Antibody variants against PurS

The target was phosphoribosylformylglycinamidine synthase subunit PurS from Bdellovibrionota: MKVGVRVMPKKDVLDSQGRAVEKTLKHHGKQLLGCRVGKFIELEIDAKDKEEALRKAQEITEFVLYNPLIESYELELQE

The starting antibody Fv, with heavy (HC) and light (LC) chains each numbered sequentially, was: VH: QVQLVQSGAEVKKPGASVKVSCKAFGYTFTDHAMHWVRQAPGQGLEWVGWISPDGVNTNYAQKFQGRVTMTRDTSISTAYMELSRLRSDDTAVYYCARADGNLRKLDIWGQGTMVTVSS VL: DIQMTQSPSSVSASVGDRVTIACRASESIDKHLNWYQQRPGKAPQLLIYAASYLQSGVPSRFSGSGSGTDFTLTINSLQPEDFATYYCQQYSKFPVTFGGGTKLEIK

The two are predicted to dock like this:
């Protein structure tokens, strides 16, 4: 089963990549309210069902895929 | 060899400032955040703050807010902690410690810098 | 702030003993917990990361367990070099916080 891990900087963390993108867009006259850049990690997990796949993905994510001090994450099943 | 080498011991009077340096060797400096932790004589470990790998973000313990500044100079692989308006209760050993990026562990520590604040 | 409470604050033991040190977080920190050893006059050294994983070079007599709020460091068959102070540390939220320490002394 495939599980996606969407990792985003926390709202109170300065996101250098998002700021760089936003600056470029504003310089070229593109209007937006903000830009935040994260990462999406696709995990292929050997699991019997949806619940086991999400549990295993959570364990992997909590271990190494994000920094809880400065990031948050969401899991989603992929088809 | 991966290591952190800190500046030497400092003796300061109350009201002064101190700037401790922490030079990194043997790893890609810009891949890792830096923590600063202090230990007063006979006391436990106390977190002072953290600076992000690119130096853009900092976070300081509340008791140091307004008195501490953490910076880094990537051209010489060196992190700095400056503490101002020193008091006698700032007397401590100050450590820098590297954060492992993906595992969020403080796996490499500097040797410590003794800062003594006395009249 | 997340308070980290270690117990006991000190323990006396003999070489060969089994020692268990507890660390409690004031709110759930999942497995975001490290253990450090500090010998007198030395910088802390990482022992355990992510609650239960042994740092490279750490003897297998050290083990960690727990999740949520309750964590344990266990030392099997104490050696002379294990007499030190041990600290837990959470990295779930800023400010990063340490436990008060547990001093392990020779009986």

All structures and outcomes described here were predicted by computation, and none was checked by experiment.

The first candidate carried HC N102L + HC R104S + LC F94I. HC N102 had rested on target V64, and LC F94 on target L69 and I70. HC R104 had hydrogen-bonded to the target backbone at E62, F63 and Y66 while lying against N67 and P68. The combination was predicted to be very harmful. No reliable binding mode emerged, and no single mutation could be blamed.

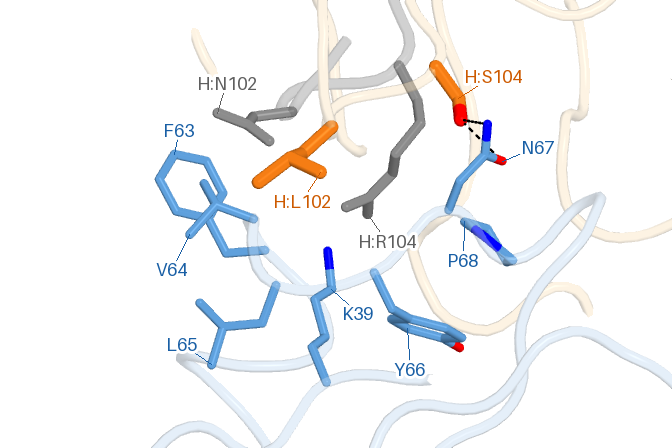
HC R104S and HC N102L are shown near target K39 and F63 to P68, with old side chains gray, new ones orange and target residues blue. Each close-up shows one of several predicted models, with close polar atoms joined by dashes; the text goes by what most predictions agree on, which may be fewer bonds.

LC F94A, also made in the starting design, removed the ring that covered target L69 and I70. This candidate was predicted to bind far more weakly. Its position on the target was uncertain, but alanine was probably too small to shield those hydrophobic side chains.

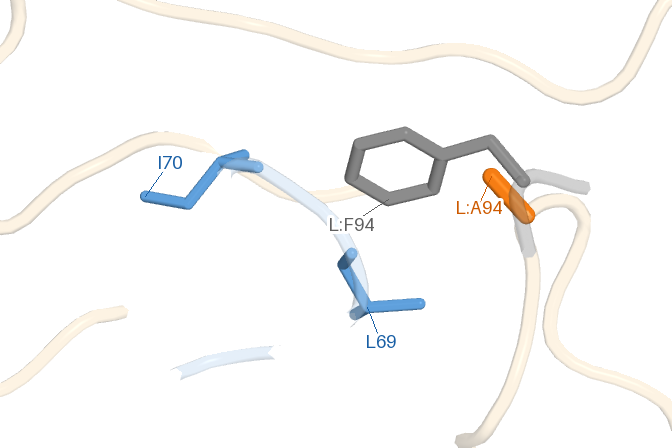
LC F94A is shown with target L69 and I70.

HC W50F + HC N102I + LC S92V altered the tryptophan against target I70, the asparagine against V64 and a serine that grazed P68 and L69. Together the mutations were predicted to be severely damaging. The complex could not be modelled with confidence, which left the cause open.

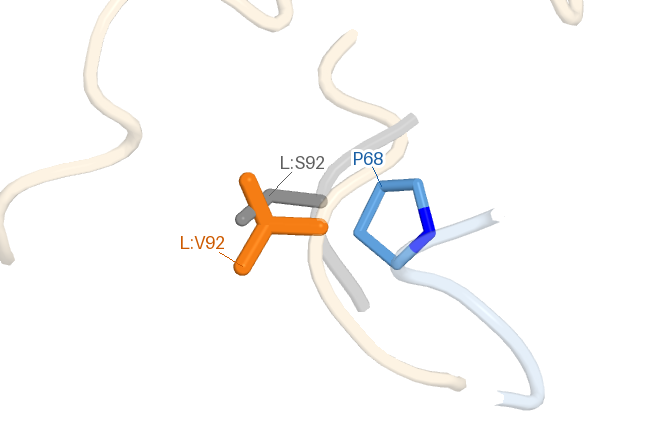
LC S92V is shown beside target P68.

In HC L103F + HC R104S + LC Y91V, the replaced residues were a leucine on target F63 and V64, the backbone-binding arginine and a tyrosine on target P68. The candidate was predicted to bind more tightly and became the best design so far. HC F103 lay against target F63, whereas HC S104 and LC V91 only brushed the surface, and LC D30 and LC A50 lost their packing against target E62 and F63. However, HC N102 gained a hydrogen bond to the backbone of target V64 and contact with Y66 and N67. A resettling of its loop, CDR-H3, may have outweighed the losses.

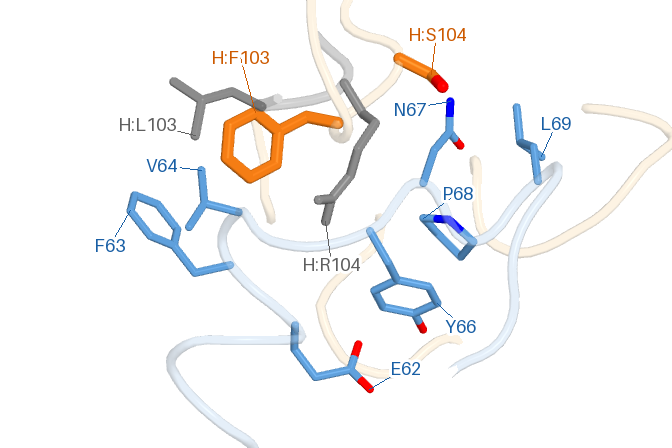
HC R104S and HC L103F are shown with target residues including F63, V64, N67 and P68.

On that background, HC N102V + LC H32V + LC S92I replaced the newly engaged asparagine, a histidine that hydrogen-bonded to target E62 and touched P68, and the peripheral serine. Much weaker binding was predicted. No dependable structure was obtained, although valine could have supplied neither side-chain hydrogen bond.

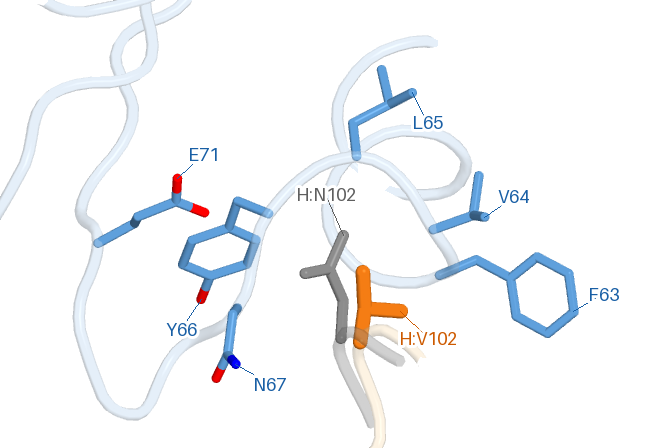
HC N102V is shown near target F63 to N67 and E71.

HC N57I changed a CDR-H2 asparagine that both leaned on target L14 and hydrogen-bonded to its backbone. This mutation alone was predicted to be very damaging. Isoleucine still touched L14, and LC V91 gained contact with target L69, but the hydrogen bond was gone. Nonpolar contact apparently could not replace it.

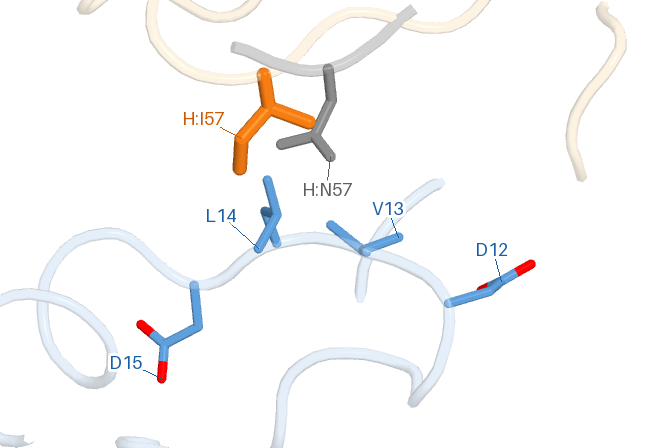
HC N57I is shown beside target D12 to D15.

HC N102M exchanged the amide that bonded to the backbone of target V64 and lay against Y66 and N67. The candidate was predicted to bind more weakly. Methionine reached the same residues without making the hydrogen bond, suggesting that this stretch of backbone needed a polar partner.

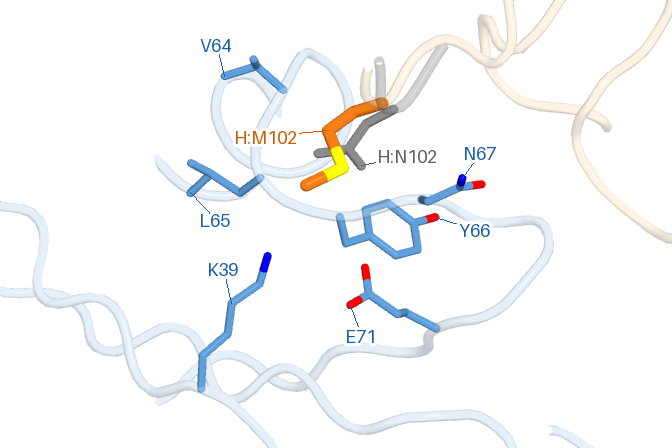
HC N102M is shown with target K39, V64 to N67 and E71.

HC W50M + HC D54T + LC K93H involved the tryptophan on target I70, an aspartate hydrogen-bonded to target S16 and a lysine that skimmed target L69. The set was predicted to be highly harmful. Without a trustworthy model of the complex, the effects at I70 and S16 could not be separated.

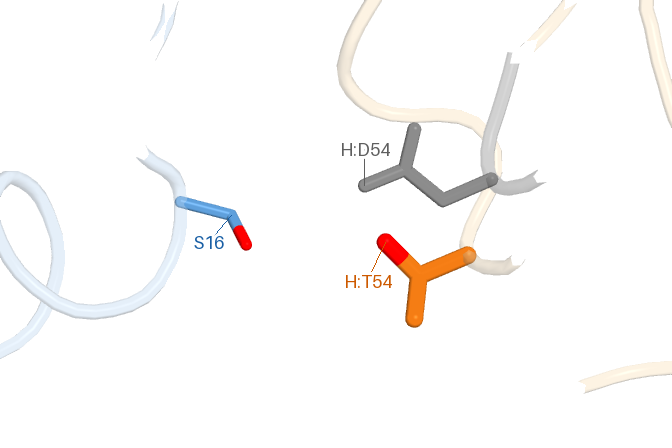
HC D54T is shown beside target S16.

Next came HC S104Q + LC D30S + LC V91Y. HC S104 had only glancing contact with target N67 and L69, as did LC V91 with P68 and L69, while LC D30 sat near the similarly negative target E62. These mutations were predicted to be advantageous and were carried forward. Glutamine settled against N67 and L69, serine hydrogen-bonded to E62, the restored tyrosine covered P68, and LC A50 regained target F63. Fuller packing and relief of charge repulsion may both have contributed.

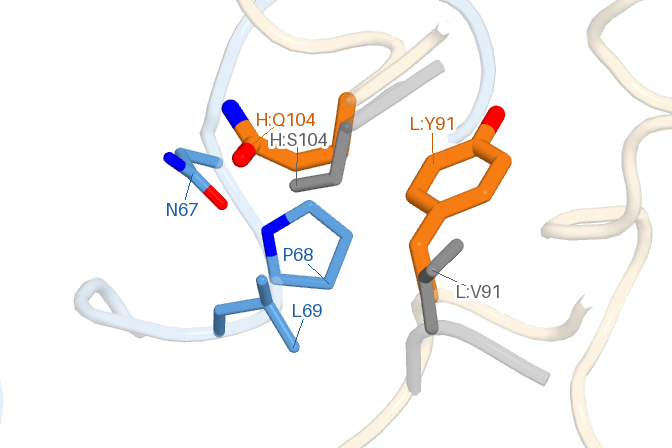
HC S104Q and LC V91Y are shown with target N67, P68 and L69.

HC F103S + LC S92H + LC F94L replaced a ring then touching target F63 and V64, the serine at the edge of P68 and L69, and the ring on L69 and I70. The changes were predicted to be tolerated, with no clear gain, and were not kept. HC S103 made no lasting contact, LC H92 stayed peripheral, and LC L94 held target L69 but not I70. Leucine perhaps preserved hydrophobic cover that alanine could not.

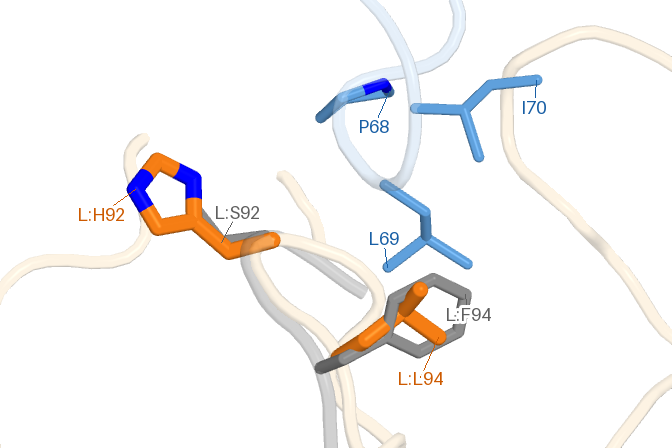
LC F94L and LC S92H are shown with target P68, L69 and I70.

HC Q104F + LC Y53I + LC F94V altered the glutamine against target N67 and L69, a tyrosine on target F63 and, again, the ring over L69 and I70. Predicted binding fell steeply. The antibody could not be placed reliably, so crowding at HC 104 and the loss of aromatic surface in the light chain remained only possible explanations.

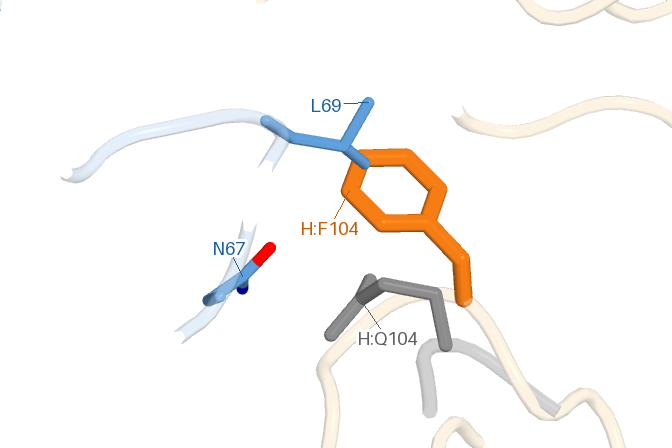
HC Q104F, laid onto the earlier design's pose, is shown with target N67 and L69.

HC F103N put a small amide in place of the ring resting on target F63 and V64. The mutation was predicted to be helpful, and this candidate became the best design so far. Asparagine gave up the packing and hydrogen-bonded to the backbone of F63. That bond was apparently worth more than the ring, which had also seemed dispensable in the candidate with serine here.

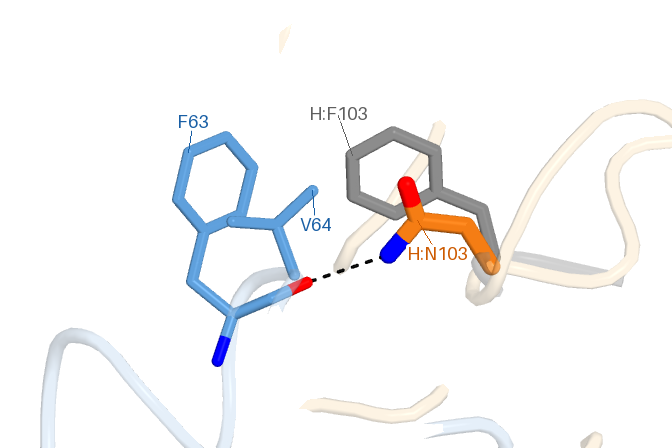
HC F103N is shown beside target F63 and V64.

HC W50S + HC N102D + LC Y91F changed the tryptophan on target I70, the asparagine now bonded to the target backbone at V64 and N67, and the tyrosine on P68. This candidate was predicted to bind much more weakly. LC F91 still covered P68, but HC S50 lost steady contact, and HC D102 lost the backbone bonds while bringing negative charge near target E71. The heavy-chain mutations were thus the likelier causes, though neither was tested alone.

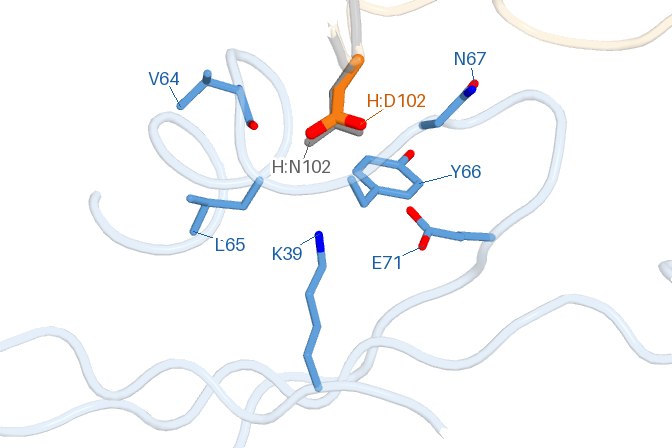
HC N102D is shown with target K39, V64 to N67 and E71.

HC N102I by itself replaced that same asparagine, with its bonds to target V64 and N67. It was predicted to be strongly damaging. Isoleucine lay along target V64 to N67 without hydrogen bonding, and LC H32 lost a bond to the backbone of target E62. As with methionine, packing seemed a poor substitute for the amide.

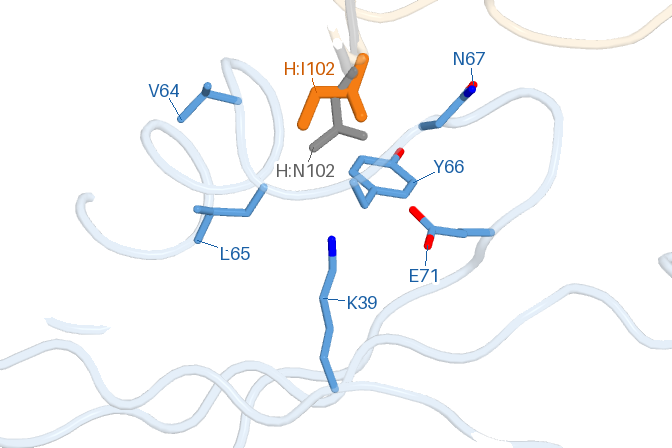
HC N102I is shown near target K39, V64 to N67 and E71.

HC N57Y + LC S92W + LC K93M exchanged the asparagine bonded to the backbone of target L14 and two residues on the fringe of target L69. The prediction was for far weaker binding. LC W92 reached target P68, and LC H32 and LC Y49 gained packing against target E62 and F63, but HC Y57 had no stable contact. Hydrogen bonds also disappeared from HC D54 to target S16, from HC N102 to the N67 backbone and from LC H32 to the E62 backbone. Given the result for HC N57I, losing that asparagine was a plausible contributor.

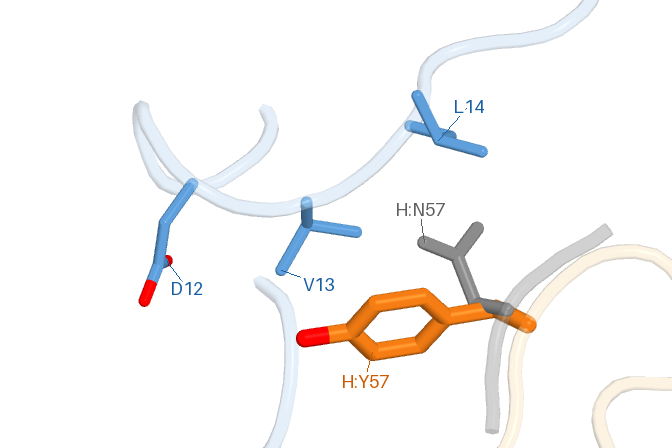
HC N57Y is shown beside target D12, V13 and L14.

HC W50Y substituted a smaller aromatic residue for the tryptophan on target I70. It was predicted to be harmless but no better, so tryptophan stayed. Tyrosine only grazed I70, suggesting that close packing from this position was not essential.

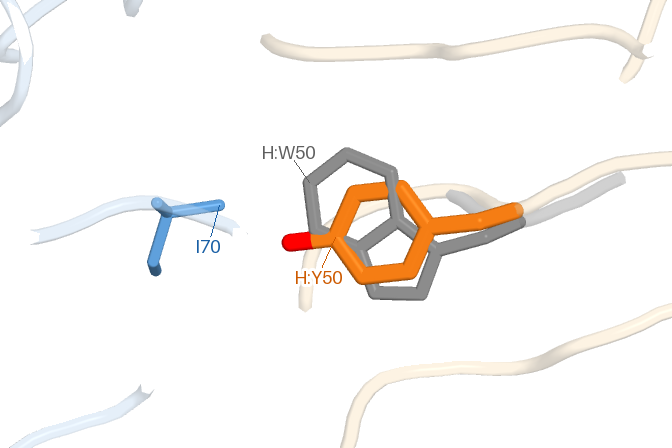
HC W50Y is shown with target I70.

The best design overall was the candidate that introduced HC F103N. It differed from the start by HC L103N + HC R104Q + LC D30S and was predicted to bind far more tightly, through a confidently modelled interface. Its sequence was: VH: QVQLVQSGAEVKKPGASVKVSCKAFGYTFTDHAMHWVRQAPGQGLEWVGWISPDGVNTNYAQKFQGRVTMTRDTSISTAYMELSRLRSDDTAVYYCARADGNNQKLDIWGQGTMVTVSS VL: DIQMTQSPSSVSASVGDRVTIACRASESISKHLNWYQQRPGKAPQLLIYAASYLQSGVPSRFSGSGSGTDFTLTINSLQPEDFATYYCQQYSKFPVTFGGGTKLEIK

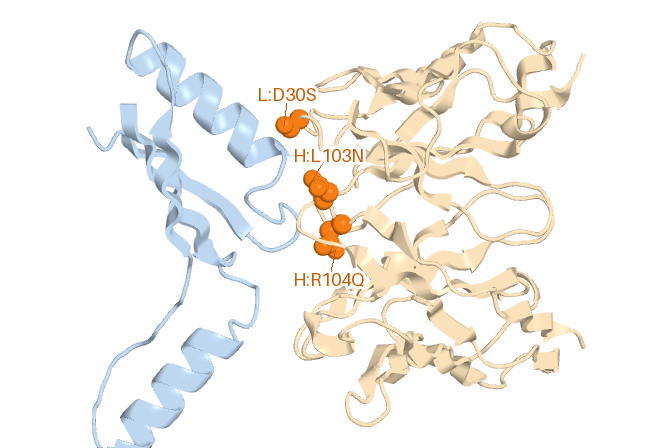
The whole final complex is shown with the target pale blue, the binder pale orange and the side chains that differ from the start as orange spheres.

Against this target, the predictions favored amide side chains that hydrogen-bonded to exposed backbone: asparagine at HC 57 for target L14, at HC 102 for V64 and N67, and at HC 103 for F63. Single mutations supported each of these. On evidence from combinations alone, they also favored glutamine at HC 104 against target N67 and L69, tyrosine at LC 91 over P68, and the polar LC S30 and LC H32 beside target E62.

Target L69 and I70 appeared to need a sizeable hydrophobic residue at LC 94, either phenylalanine or possibly leucine, while HC 50 accepted tryptophan or tyrosine. The best design also retained HC D54 at target S16 and LC Y53 on target F63, although neither was varied alone. The predictions argued against nonpolar replacements at HC 57 and HC 102, against alanine at LC 94 and, less certainly, against acidic side chains near target E62 or E71.